How does a small helical protein hold on to a surface where flat β-strands display greasy and aromatic side chains, with charged residues around the edges? That is the problem posed by this site on a winged helix-turn-helix transcriptional regulator from a Clostridiales bacterium.

The target sequence: MSDRKNKYGTNVLDKNEHIPQRQEGNAEPKMTPIRMINEVSRLFWEVAHERYPNDMMQNSYRLILIQLAIREGRSQLELAQSTHLKPPTISVTLQKMEADGLVVRYIDRDDMRTTRVYLTEKGRDFNRRVQSVIKAVDEIATSGMTEEETETLYKILSKIRQNLTEAKSQ

The starting design, a 71-residue minibinder: MSDVKLSPEAKKGVEYAKKNARQYKKNNPNASEELIRAVIEAYLRHELKDFGKTKEEIDELTEELFEKVMA

Folding the sequences together gives this model.
Amino acid sequence: MSDRKNKYGTNVLDKNEHIPQRQEGNAEPKMTPIRMINEVSRLFWEVAHERYPNDMMQNSYRLILIQLAIREGRSQLELAQSTHLKPPTISVTLQKMEADGLVVRYIDRDDMRTTRVYLTEKGRDFNRRVQSVIKAVDEIATSGMTEEETETLYKILSKIRQNLTEAKSQ
Amino acid sequence: MSDVKLSPEAKKGVEYAKKNARQYKKNNPNASEELIRAVIEAYLRHELKDFGKTKEEIDELTEELFEKVMA
């Protein structure tokens, strides 16, 4: 009387024996290119986290650090535009990054309406460490790929990116 | 007594950086000395970006301003 539990069941009353059920009708979603890309991305960041388990590796920090490493002194508005972060998110993120000592905000003397953002030395060091981890994991992920395979992958991914970019503009 | 040579326009930028660093310290009484130095350094890099200063020159000015801001 007590063996009627279904460990994966839809009903508490279903306390099945351990006889396997047929798998008919329970198809997993097909692996699509986009689902595979998402899986690879998740695995990439899992491997990166194992190498550098740091809470400041969050996506918004990395996006802002990359932009500032290319050119510091960008305005807060320019950073919001280039990272595609919503205005409240960029403002909160920069406040947190400043509290962490990674960036400094400064009101432009020649345009008092503009807030400029600069990397600290700590911010530059952190970004270099993050980029080093990304590079190392990228090398692991592409290990054994030929140059031709790498070029083909870039072409395929570029086409997908273009299709999605065009769909967004419509 | 900094050895860093500054044009009159660069000196105006340094004074503006000092003013803003003092305000930052006032607004952030719990900021560490490390953070205050980073603030001063960033302000100086902004104000002196067009004057060809080396990292070593910026570091020297940073410590000079740090002493004045913390006084």

All structures and outcomes here are predictions from a structural model, and none has been checked by experiment.

The binder lays its second helix across target V104, Y106 and Y118, while its first helix reaches toward the loop carrying target R109. Each candidate makes one edit to the baseline, the best design so far.

Assuming the binder acquires H46→W, the complex is predicted to be far less stable. In the second helix, H46 rests against target Y106 and Y118 and hydrogen-bonds to the latter. With tryptophan, the model finds no reliable placement for the binder, perhaps because the larger ring cannot fit between the tyrosines.

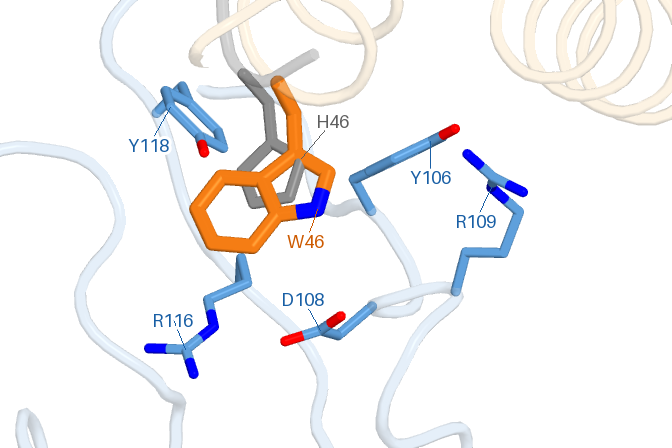
H46→W beside target Y106 and Y118, with the old side chain gray, the new one orange and target residues blue. In every panel, a dashed line is a polar contact in that particular model; the discussion ignores those that don't recur across predictions.

The E9→M variant shows essentially unchanged predicted binding. E9, in the first helix, forms a salt bridge with target R109, whereas methionine makes no lasting contact. The bridge seems dispensable, so far as this swap can tell, and the baseline stays.

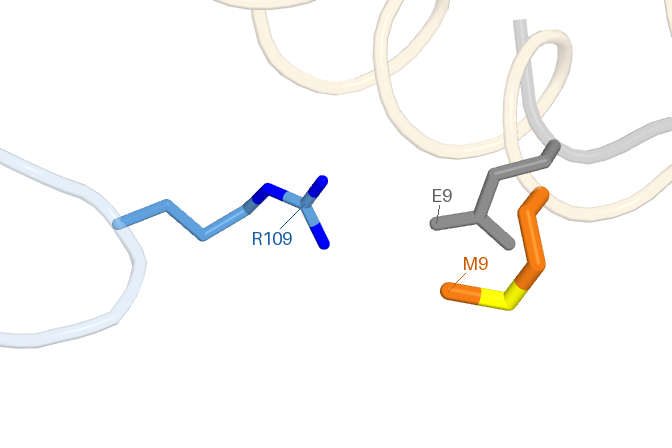
E9→M near target R109.

For Y43→L, computed binding is much weaker than the baseline's. The second-helix tyrosine lies against target V104 and Y106, and leucine leaves the binder's position uncertain. Being hydrophobic is apparently not enough here: the ring's breadth or its hydroxyl probably matters.

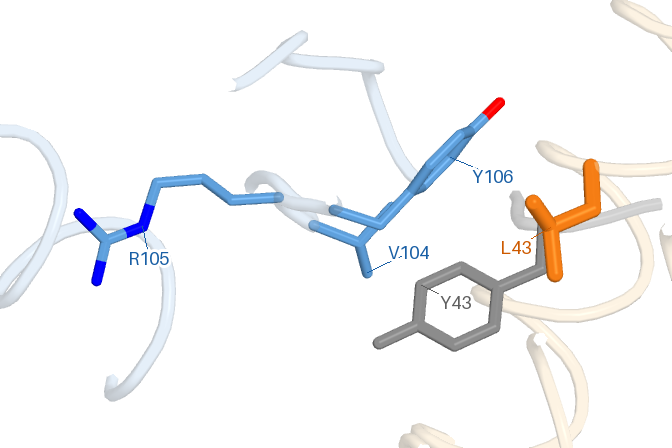
Y43→L with target V104, R105 and Y106.

With E47→N, the modelled complex is less stable. E47, on the second helix, touches both target Y106 and R109, hydrogen-bonding to the tyrosine and forming a salt bridge with the arginine. Asparagine is shorter and neutral, and no convincing arrangement emerges with it.

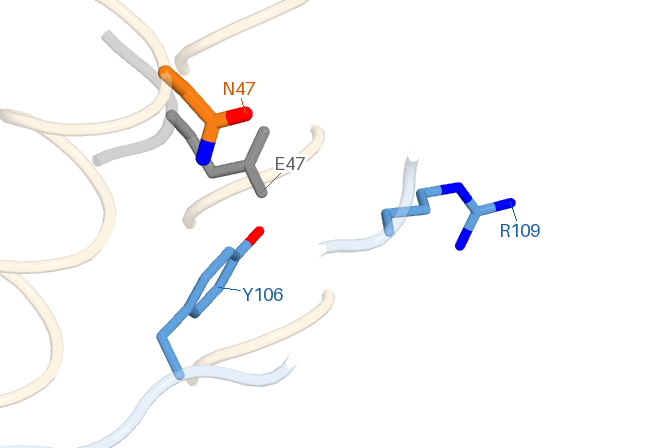
E47→N facing target Y106 and R109.

The Q23→K variant shows better predicted binding and becomes the baseline. Neither side chain at this first-helix position keeps a target contact. Elsewhere, binder Y16 and Y43 gain hydrogen bonds to the backbone of target I107, while binder N20 leaves target Y106, and binder A42 and Y43 leave target V104. The benefit may come from this reseating, though the contacts do not reveal how lysine causes it.

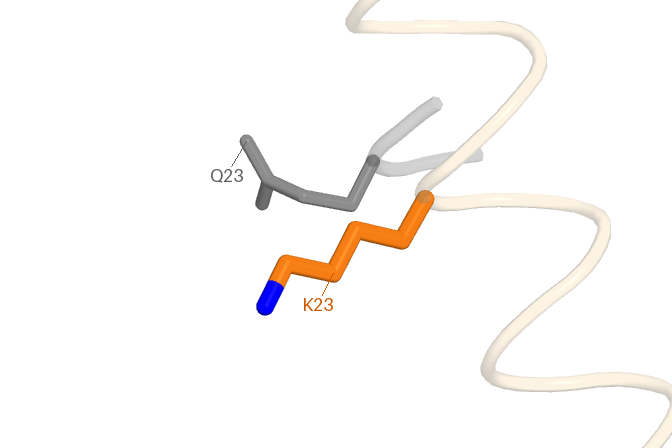
Q23→K, with no target residue close enough to be drawn.

Next is E47→Q, whose predicted binding falls far below the new baseline's. Glutamine keeps glutamate's length but cannot form the salt bridge to target R109, and the binder has no dependable placement. Since both amides fare poorly, the negative charge is likely what counts.

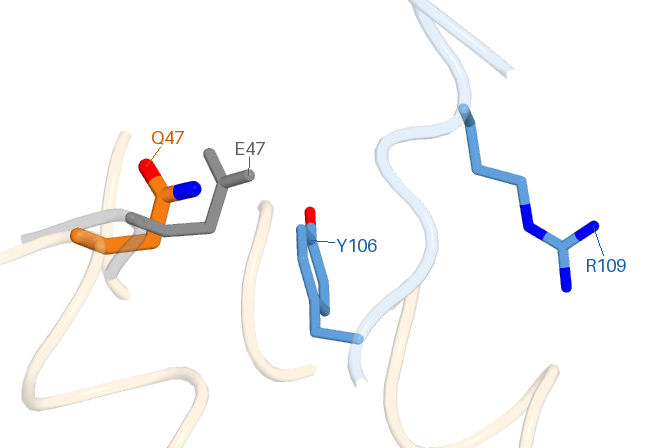
E47→Q beside target Y106 and R109.

If the binder takes on Y16→Q, the complex is expected to be much less stable. From the first helix, Y16 leans on target Y106 and R109 and hydrogen-bonds to the I107 backbone. Glutamine offers polar groups but no ring, and the model cannot settle on a bound arrangement.

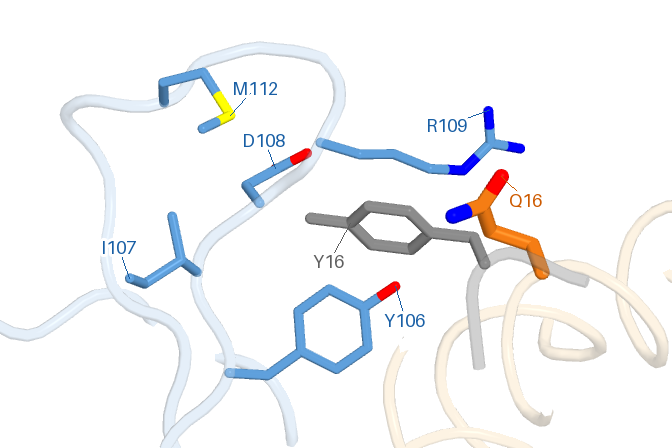
Y16→Q near target Y106, I107 and R109.

The Y16→R variant shows far poorer predicted binding, again without a trustworthy placement. Arginine has reach and can donate hydrogen bonds, but it may be a poor stand-in for the tyrosine ring, and it brings positive charge toward target R109.

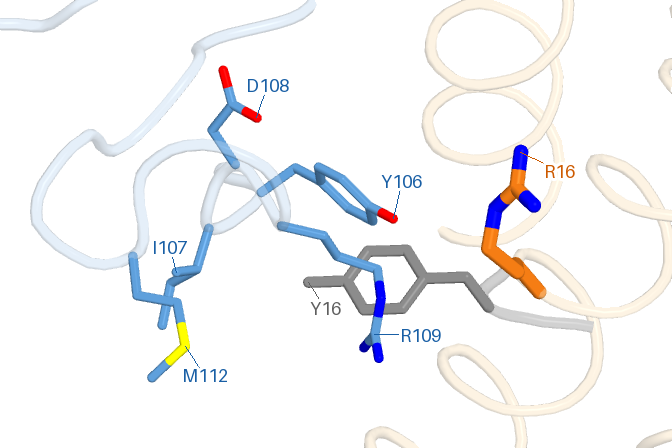
Y16→R near target Y106, I107 and R109.

For E41→D, computed binding is on par with the baseline, which is kept. The second-helix glutamate forms a salt bridge with target R124, while the shorter aspartate only grazes that residue. This pairing appears to contribute little.

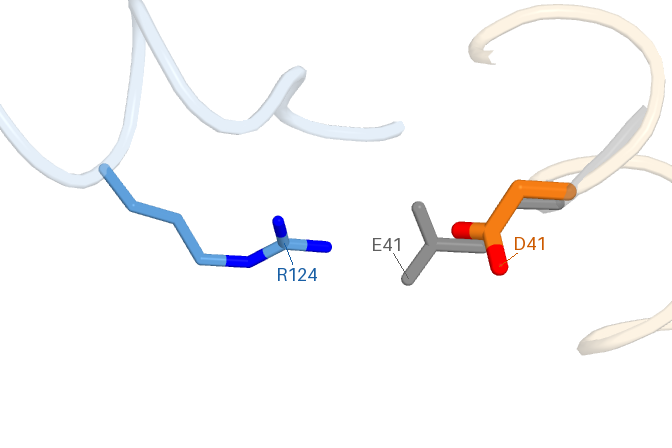
E41→D opposite target R124.

Given R45→H, the modelled complex is far less stable. R45 extends from the second helix along target Y118 to a salt bridge with target E72, despite the like charge of target R124 nearby. Histidine keeps the Y118 contact but loses the bridge, and binder Y43 loses its backbone hydrogen bond. Length and charge together probably make arginine suit this spot.

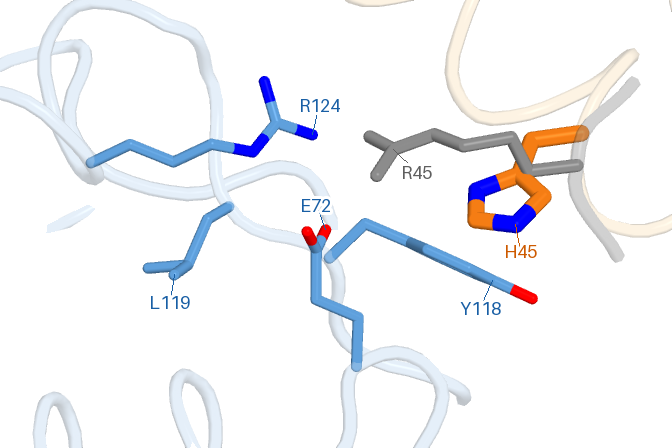
R45→H among target E72, Y118, L119 and R124.

The E34→K variant shows much poorer predicted binding. E34, early in the second helix, only brushes target K122, and lysine makes no stable contact. Binder Y43 also loses its hydrogen bond to target I107. Repulsion between the lysines is plausible, but so faint a contact hardly explains so large a drop.

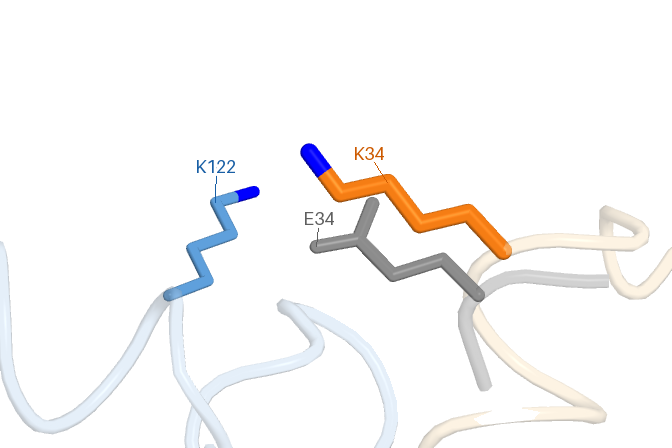
E34→K near target K122.

With Y24→D, binding is computed to be far weaker than the baseline's. This first-helix tyrosine only skims target E98, yet aspartate leaves the binder's placement unresolved. The new acid might repel E98, or the binder may need the ring to support its own fold.

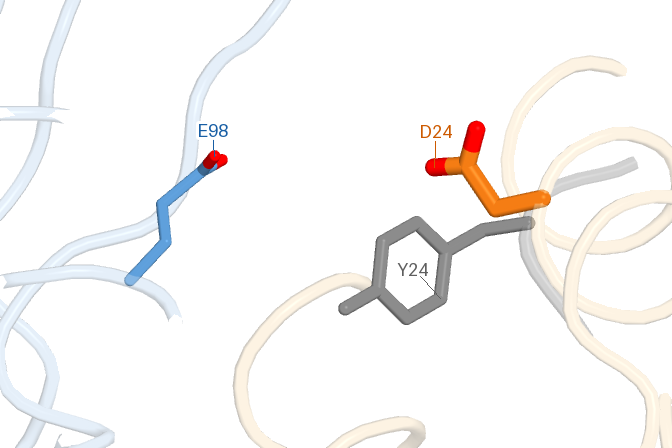
Y24→D near target E98.

Should the binder acquire A38→N, the complex is predicted to be much less stable. Both alanine and asparagine touch target T120 from the second helix, but with asparagine, binder Y16 and Y43 lose their hydrogen bonds to target I107. A larger, polar group in this close spot may nudge the binder out of register.

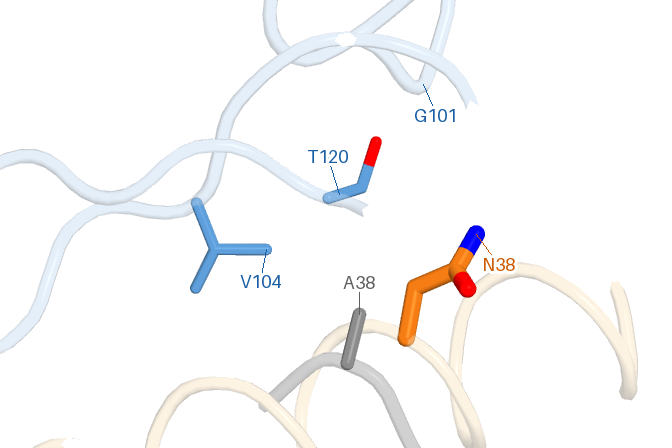
A38→N with target G101, V104 and T120.

The Y16→K variant shows far poorer predicted binding. Lysine finds a salt bridge with target D110 but gives up tyrosine's contacts with Y106, I107 and R109. Binder E47 also loses its bridge to R109, and binder K23 ends up near that like charge. The new ion pair seems poor compensation for the ring.

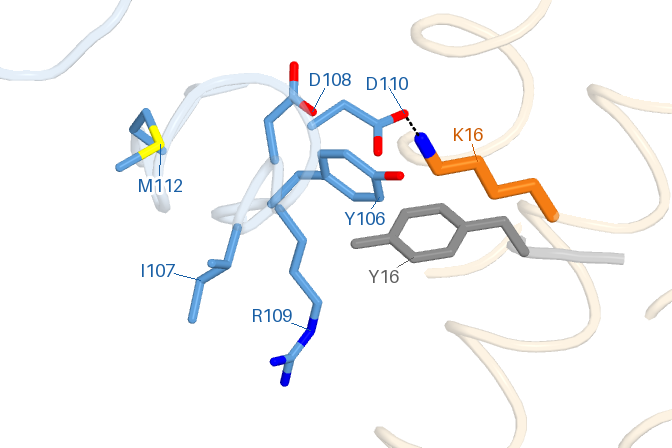
Y16→K with target Y106, I107, R109 and D110.

For L35→F, modelled binding is stronger, and this candidate becomes the baseline. Leucine, near the start of the second helix, hardly reaches target V104 and T120, whereas phenylalanine settles against E98, G101 and V104. Glycine has no side chain, so it plausibly leaves room for a flat ring. Binder A42 and Y43 regain target V104 and binder H46 meets target R116, although the hydrogen bonds to the I107 backbone are lost.

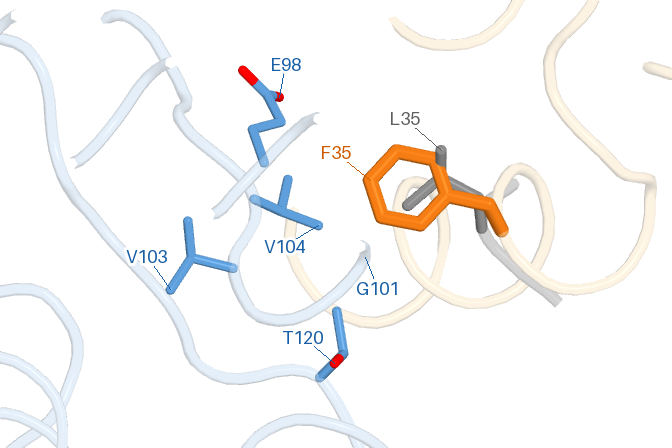
L35→F with target E98, G101, V103, V104 and T120.

Adding E41→N makes the predicted complex more stable, so this edit is carried forward too. Glutamate by now only grazes target R124, and asparagine keeps no target contact. Binder Y16 and Y43 recover their hydrogen bonds to target I107 and binder F35 reaches target V103, while Y43 leaves V104 and H46 leaves R116. Because aspartate made little difference earlier, removing the charge may matter more than shortening the side chain, though the effect looks indirect.

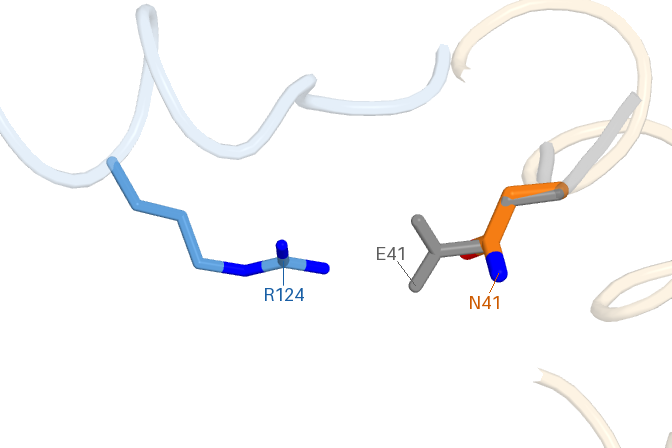
E41→N opposite target R124.

Retried on this baseline, the Y16→Q variant shows poorer predicted binding. Glutamine still touches target R109 but loses Y106 and the I107 hydrogen bond. Binder N20 steps in at Y106, yet other contacts slip, including binder Y43's bond to I107. The penalty is milder than before, perhaps because the rest of the interface now holds better.

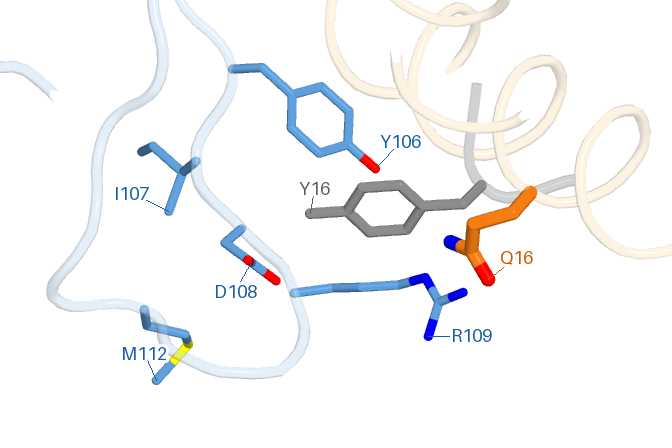
Y16→Q on the updated baseline, near target Y106, I107 and R109.

For the reversal F35→L, computed binding is weaker than the baseline's. Phenylalanine covers target E98, G101, V103, V104 and T120, while leucine makes only glancing contact with E98, G101 and V104. Binder A42 also loses target V104. This supports the inference that the ring fills space leucine cannot.

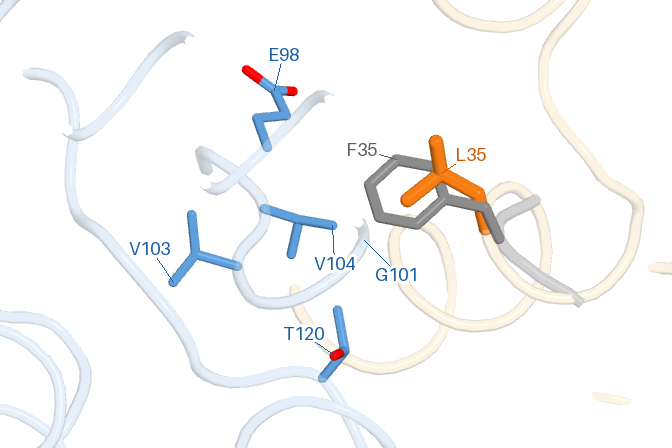
F35→L with target E98, G101, V103, V104 and T120.

The best design overall combines Q23→K, L35→F and E41→N. It is predicted to bind far better than the starting design, and its interface is modelled with confidence.

Its sequence: MSDVKLSPEAKKGVEYAKKNARKYKKNNPNASEEFIRAVINAYLRHELKDFGKTKEEIDELTEELFEKVMA

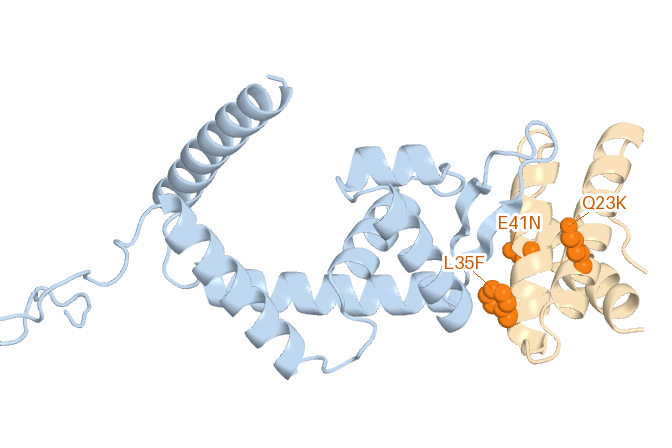
The final complex, with the target pale blue, the binder pale orange and side chains that differ from the start as orange spheres.

What does this target want from a binder? The predictions favor aromatic side chains fitted to its strands and the neighboring loops. That means phenylalanine at binder position 35, over target G101 and V104, and tyrosines at 16 and 43, which touch target Y106 and hydrogen-bond to the I107 backbone. Histidine at 46 suits target Y106 and Y118. Small A38 sits against target T120, and V39 and A42, neither of which was edited, cover target V104.

The favored charges are glutamate at binder position 47, for target R109, and arginine at 45, for target E72. The starting salt bridges from positions 9 and 41 appear expendable, with neutral asparagine preferred at 41. Lysine at 23 is favored despite making no steady contact.

The predictions argue against replacing the interface rings with aliphatic or flexible polar side chains, neutralizing position 47, shortening 45 to histidine, or crowding 38 and 46. They also discourage aspartate at 24 and lysine at 34, where the original residues scarcely meet the target but still seem to matter.